Substitutions in a minibinder against a Halobacteriales death domain-containing protein

The target is a death domain-containing protein from Halobacteriales, and the sequence used here may be a single domain of it.

Target sequence: METLDLPTSETVTPEDVFHYEEYPYRFRPSDDPDVAFVLSPLYWNGGGMDVPVPSREAFVSEWSDRSRGVLSDSEWEAWVADAREDDRYDDAEIDAIAVELGLDDPGPVERVKRKLGL

Starting binder, a helical design of 94 residues: SFYAFVYRHLEEFAAELVRAILELDPGERRRVRRLYRKLEKYPDDLLFRMRVLVKFIIDLVEENPELRALLRRYVERHPRVRGFFERILRRIRR

Predicted starting complex, target first:
């Protein structure tokens, strides 16, 4: 499987990140005959949990309004900003996700300006 | 759903680990308390709760290699979740 069609009518490759259940995921193919594909959350070292999906029908059936599909860079920046205020995630996890998403890290001066509202 | 089925097995196995680790090191009670508080705080976020349980299992077994036998035996007893749990085992072996 080289692509996955999301219920949003978007098509992703295994290298593309999408918003699934309020979190950044990729998919990857599976060699298991009982698994259509695997959903992999972006955080690799902190207890990330691959989700085996038994069929495309199950994927579509489980798709909810907690999932937005493919996001723009600015939408991912907003997600990261919101996630830093969310006590489900620690800063190390969100820092790793931001790096993986390729988002610019503000320099030390810019971080101070943002905290001060300048 | 399949996610709920896997979650129940993760929760059950985590409970087995809790019993075992508290016999080995009663000081681990604080970590156990933190686990259950976190799981209770977000009852509607199933995938987050699964991630929390997986991290707890991996960390505990990596720190206490004698607990790997419990994971292996759990997998042998529950073939329908074997594929998922064997992914956890591979992460620990690395």
């Amino acid at each position: 499987m080289e692509t996955l069609d999301l219920p949003t009518s978007e098509t992703v490759t295994p290298e593309d990140v999408f918003h699934y259940e309020e979190y950044p995921y990729r998919f990857r193919p599976s060699d298991d005959p009982d698994v259509a594909f695997v959903l992999s959350p972006l955080y690799w070292n902190g207890g990330g949990m691959d989700v085996p999906v038994p069929s495309r029908e199950a994927f579509v059936s489980e798709w909810s309004d907690r999932s937005r599909g493919v996001l723009s860079d600015s939408e991912w920046e907003a997600w990261v900003a919101d996630a830093r205020e969310d006590d489900r995630y620690d800063d190390a996890e969100i820092d790793a996700i931001a790096v993986e998403l390729g988002l610019d890290d503000p320099g030390p001066v810019e971080r101070v300006k943002r905290k001060l509202g300048l | 759903s399949f996610y709920a089925f896997v979650y129940r097995h993760l929760e059950e196995f985590a409970a087995e680990l809790v019993r075992a680790i508290l016999e080995l090191d009663p000081g681990e009670r604080r970590r156990v308390r933190r686990l259950y508080r976190k799981l209770e705080k977000y009852p509607d976020d199933l995938l987050f709760r699964m991630r929390v349980l997986v991290k707890f299992i991996i960390d505990l077994v990596e720190e206490n290699p004698e607990l790997r036998a419990l994971l292996r035996r759990y997998v042998e007893r529950h073939p329908r979740v074997r594929g998922f749990f064997e992914r956890i085992l591979r992460r620990i072996r690395r």

The site spans strands, loops and part of a helix. Target Y20, M49, V51 and P52 offer a largely nonpolar surface, while target E21, E22, E62, R66, D87 and R88 supply charges. All structures and outcomes below are computed, and none has been confirmed by experiment. Substitutions are always in the binder, and each trial is built on the running best and compared with it.

Trial 1. For the F2→Y and K41→N variant, predicted affinity holds steady. In helix 1, F2 only grazes target P52, whereas Y2 rests on target P54 and makes a backbone hydrogen bond to E62. In helix 2, the neutral N41 gives up the lysine's salt bridge to target D87. A gain may offset a loss, or neither may matter much. The starting design remains the running best.

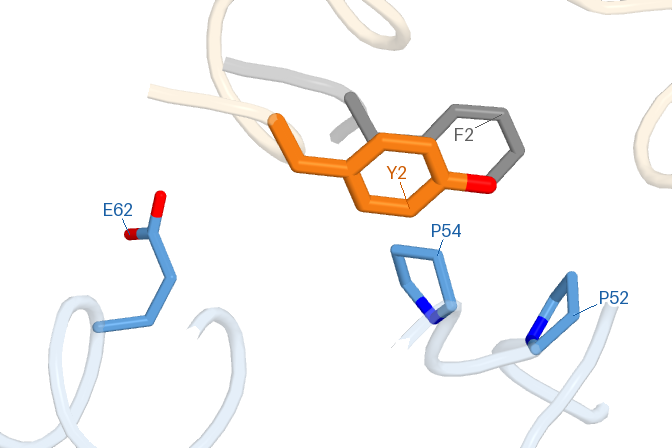
Binder F2→Y beside target P52, P54 and E62, with the old side chain in gray, the new one in orange and target residues in blue. Each close-up shows one of several predicted models, with close polar atoms joined by dashes; only those that persist from model to model count as bonds in the text.

Trial 2. With G83→A in place, modelled binding rises. The glycine in helix 5 has no stable contact, but alanine reaches target P52, and binder R87 now settles on that proline too. The added methyl probably fills a small gap against the ring, and it may also steady the helix. A83 is carried forward.

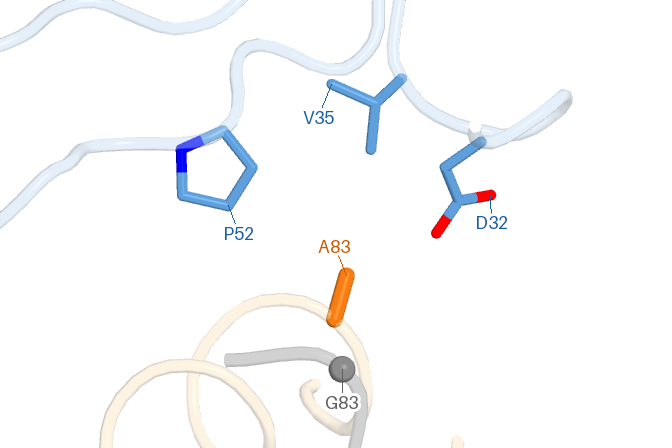
Binder G83→A with target D32, V35 and P52.

Trial 3. Once V6→I and L47→F are introduced, the design becomes a tighter binder in the prediction. Position 6, in helix 1, makes no lasting target contact as either residue. In helix 3, F47 keeps the leucine's contacts with target Y20 and E21 and adds M49. Broader coverage by the ring is a plausible cause, though an internal effect of I6 cannot be excluded. Both join the running best.

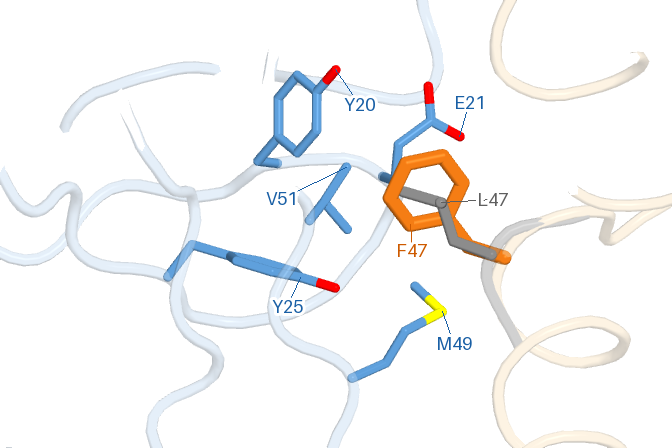
Binder L47→F with target Y20, E21, Y25, M49 and V51.

Trial 4. Once S1→G, L46→Q and R87→Q are made, the binder is expected to hold the target more loosely. Position 1 skims target E62 either way, and position 46 stays off the interface. In the running best, R87 of helix 5 lies against target V38, D50 and P52 and forms a salt bridge with D50. Q87 touches target M49 and D50 and hydrogen-bonds to the D50 backbone, while binder M50 and R91 lose packing on target M49 and W44, respectively. The missing charge pair may contribute, but it is not tested alone. None of the three is kept.

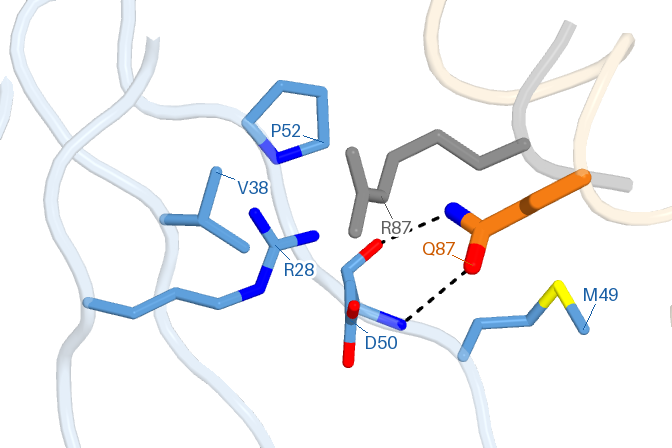
Binder R87→Q with target R28, V38, M49, D50 and P52.

Trial 5. For the F2→M and D45→F variant, computed affinity declines sharply. F2 by now sits against target P54 and E62, and M2 merely brushes target P52. The loop residue D45 forms salt bridges with target R66 and R88, which F45 trades for packing against E22 and R66. A nonpolar ring seems poorly matched to these charges, although either substitution could drive the loss. Both are dropped.

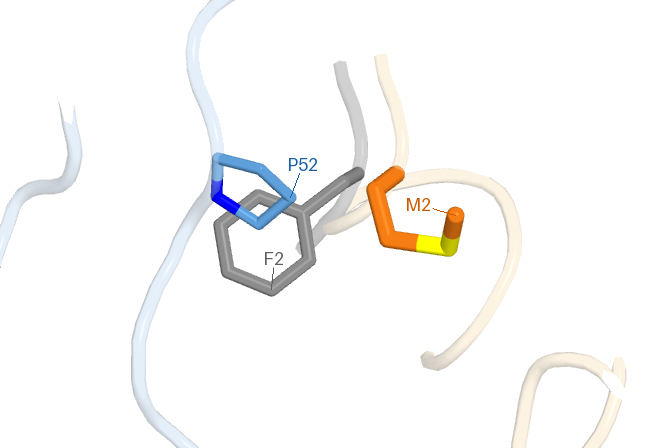
Binder F2→M near target P52, with the old binder laid onto the new pose.

Trial 6. With F48→Y in place, predicted binding stays level. Either ring in helix 3 leans on target R88, and the added hydroxyl finds no hydrogen-bond partner on the target. Binder Y42 gains packing against target D87 without evident benefit. The running best keeps F48.

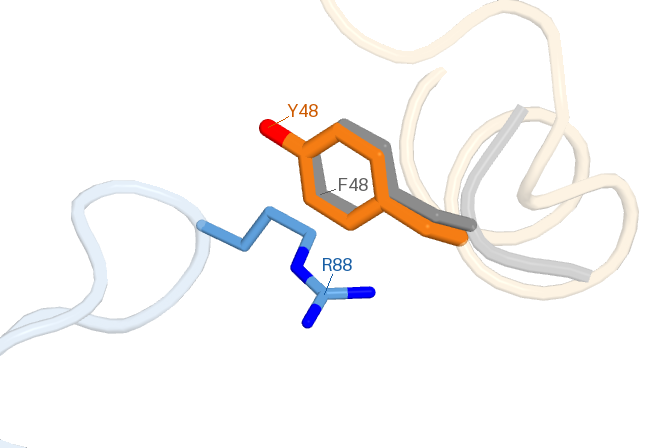
Binder F48→Y beside target R88.

Trial 7. Once F47→I is introduced, the design is modelled as a weaker binder. F47 spans target Y20, E21 and M49, but I47 reaches only E21. A new hydrogen bond from binder R91 to the backbone of target W44 does not compensate. The shorter, branched side chain apparently cannot cover this surface as the ring does, and F47 stays.

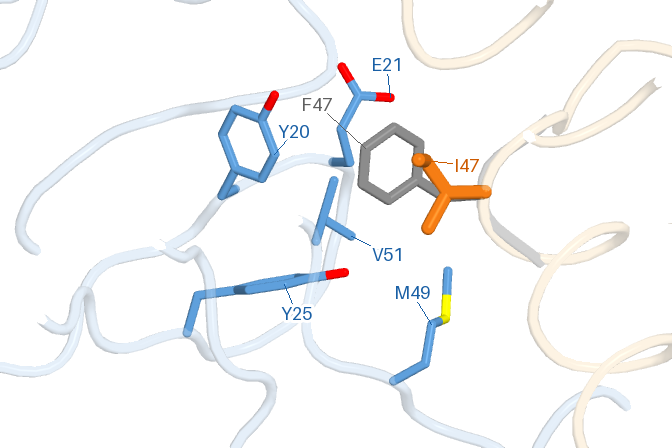
Binder F47→I with target Y20, E21, Y25, M49 and V51.

Trial 8. Once F2→W and D45→W are made, the binder is predicted to bind far more loosely. The complex cannot be placed reliably, so there are no new contacts to compare with those of F2 on target P54 and E62, or D45 on target R66 and R88. Excess bulk and the lost negative charge are both possible causes. Neither substitution is retained.

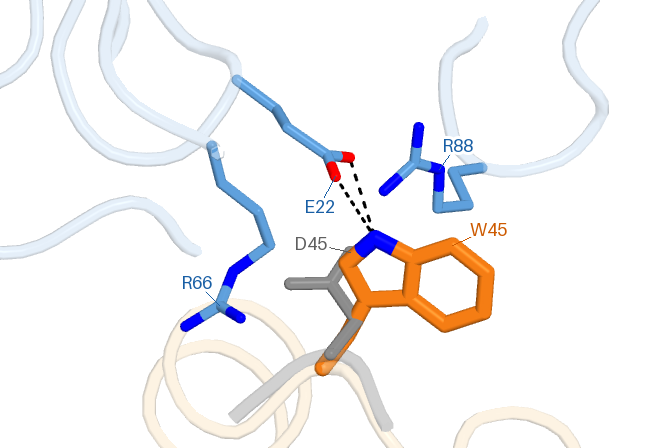
Binder D45→W with target E22, R66 and R88.

Trial 9. For the F2→I and Y42→R variant, predicted affinity declines steeply. I2 preserves the contacts of F2. In the loop after helix 2, Y42 hydrogen-bonds to target D87 and lies against R88. R42 forms salt bridges with target D86 and D87, but also puts its positive charge next to R88. Binder Y3 loses its packing on target Y20, and binder R91 moves from target W44 to G47. Repulsion or disturbed packing may outweigh the new salt bridges. The running best is unchanged.

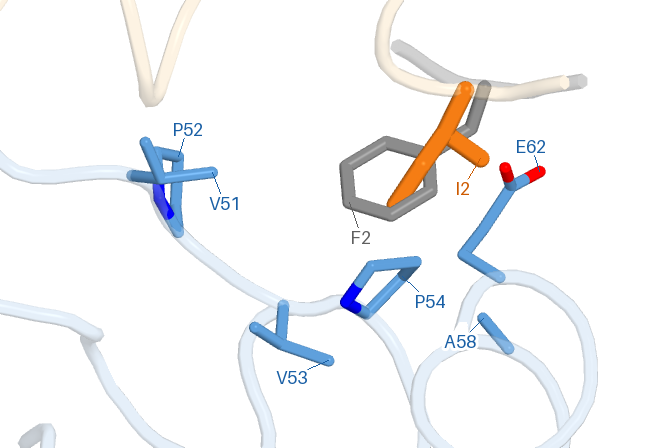
Binder F2→I with target P52, P54, A58 and E62.

Trial 10. With R51→V in place, computed binding falls a long way. R51 extends from helix 3 to lie on target Y23 and pair with E93. V51 instead touches target G48 and M49, and the pose shifts, costing binder F2 its packing on target E62 and binder Y3 its packing on target Y20. A long, positively charged side chain here may help set the binder's orientation. The valine is discarded.

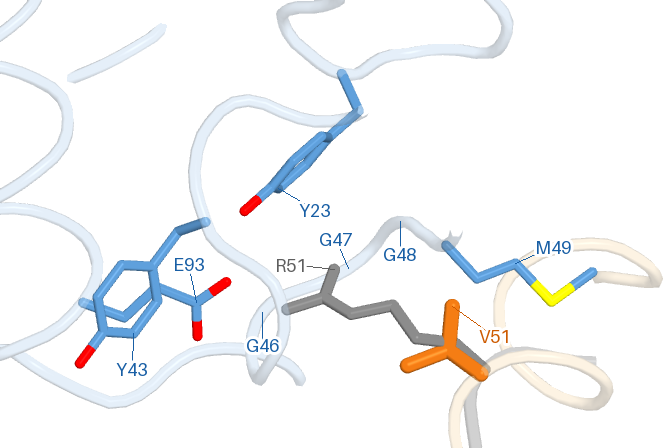
Binder R51→V with target Y23, G48, M49 and E93.

Trial 11. Once K55→R is introduced, the design is predicted to be neither a tighter nor a weaker binder. K55, in helix 3, rests on target G47, while R55 only skirts N45 and G46 of the same target loop. Binder F47 picks up target V51. The charge is conserved, and these small rearrangements seem to matter little. K55 remains.

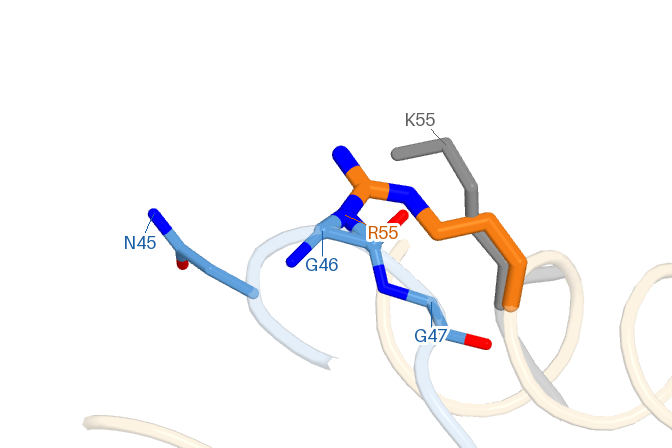
Binder K55→R with target N45, G46 and G47.

Trial 12. Once F2→Y, R51→K and R91→K are made, the binder is expected to bind more tightly. Y2 keeps the contacts of F2 and adds a hydrogen bond to the backbone of target P52. K51 leaves target Y23 and E93 for G48 and M49, so the E93 salt bridge appears dispensable. In helix 5, K91 retains target W44 and the D50 salt bridge while shedding the arginine's close approach to the like-charged target R28. Binder Y3 also gains a backbone hydrogen bond to target E62, and binder F47 reaches target V51. No single substitution can take the credit, and all three enter the running best.

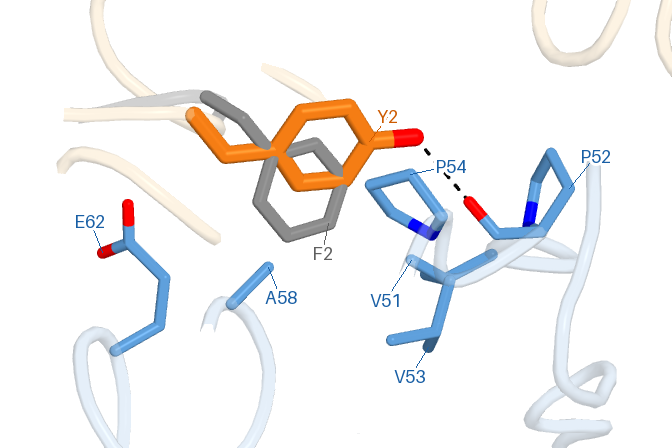
Binder F2→Y with target V51, P52, P54 and E62.

Trial 13. For the Y3→H variant, modelled affinity declines greatly. Y3, in helix 1, hydrogen-bonds to target Y20 and nestles against Y20, V51 and E62. H3 still touches target V51 and E62 and hydrogen-bonds to the latter, but loses Y20 entirely. Packing of binder Y2 on target E62 and binder F47 on target Y25 also goes. Tyrosine's reach and hydroxyl probably anchor this region, and Y3 is kept.

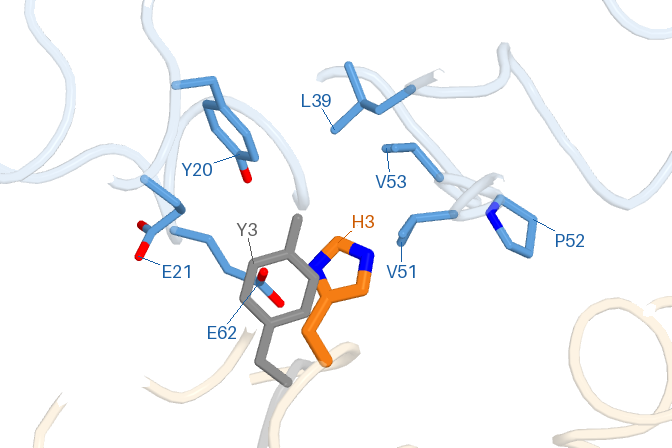
Binder Y3→H with target Y20, V51 and E62.

Trial 14. With Y2→H, D45→E and F47→Y in place, predicted binding falls sharply. H2 keeps its hydrogen bonds but stops packing against target E62, which also loses its hydrogen bond from binder S1. E45 preserves the salt bridges to target R66 and R88. Y47 holds target E21 and Y25 but loses Y20, M49 and V51. A hydroxyl may be unwelcome on that nonpolar patch, though the three effects cannot be separated. All are dropped.

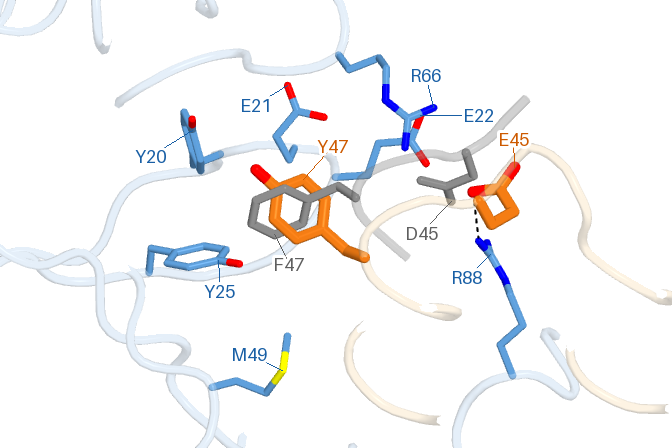
Binder F47→Y and D45→E with target Y20, E21, E22, Y25, M49, R66 and R88.

Trial 15. Once K51→H is introduced, the design becomes a weaker binder in the prediction. H51 keeps target G48, exchanges M49 for W44 and hydrogen-bonds to Y25, and other binder residues gain packing on target W44 and M49. However, binder Y2 and Y3 lose their hydrogen bonds to target P52 and Y20, respectively. As with valine, a shorter, largely uncharged residue here seems to unsettle helix 1. K51 stays.

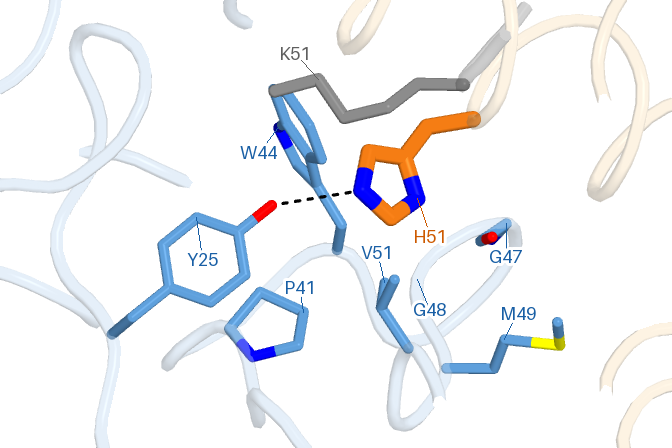
Binder K51→H with target Y25, W44, G48 and M49.

Trial 16. Once K51→R and A83→G restore two starting residues, the binder is computed to bind much more loosely. R51 keeps target G48 and M49 and adds packing on G47 and a hydrogen bond to its backbone, so its contacts do not explain the drop. G83 scarcely reaches target P52. Losing the methyl probably hurts, given trial 2, but the arginine may share the responsibility. Neither is carried forward.

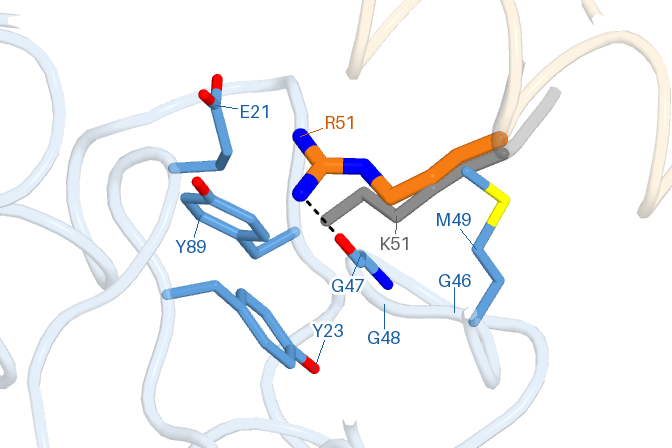
Binder K51→R with target Y23, G47, G48 and M49.

The overall best is the design from trial 12, carrying F2→Y, V6→I, L47→F, R51→K, G83→A and R91→K. It is predicted to bind far better than the start, and its interface is modelled with confidence.

Final sequence: SYYAFIYRHLEEFAAELVRAILELDPGERRRVRRLYRKLEKYPDDLFFRMKVLVKFIIDLVEENPELRALLRRYVERHPRVRAFFERILRKIRR

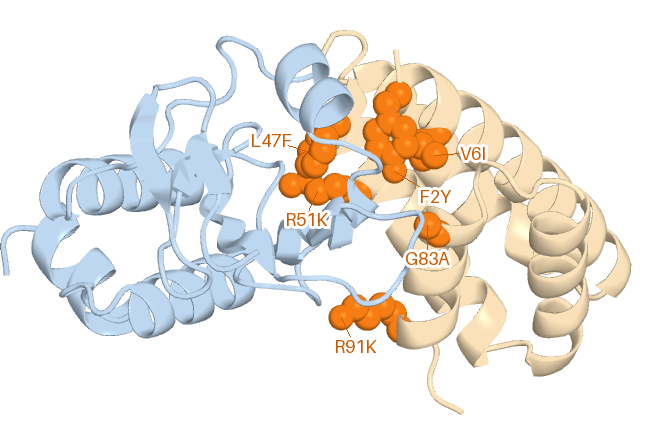
The final complex, with the target in pale blue, the binder in pale orange and side chains that differ from the start as orange spheres.

The predictions favor close coverage of target Y20, M49, V51 and P52. Single substitutions give the clearest support for tyrosine at binder position 3, phenylalanine at 47 and alanine at 83. They also favor a long, positive side chain at 51, which is lysine in the best design. Position 48 accepts phenylalanine or tyrosine, and 55 accepts lysine or arginine.

Combined substitutions give less certain support for binder Y2 against target P52, P54 and E62, binder Y42 beside target D87 and R88, and binder D45 paired with target R66 and R88. The same holds for positive residues at binder positions 87 and 91 facing target D50.

In the binder, the predictions disfavor histidine at 3, isoleucine at 47, valine or histidine at 51 and glycine at 83. More tentatively, they argue against aromatics at 45, arginine at 42 and tyrosine at 47. New local contacts tend not to pay when helix 1 loses part of its hold on target Y20 and E62.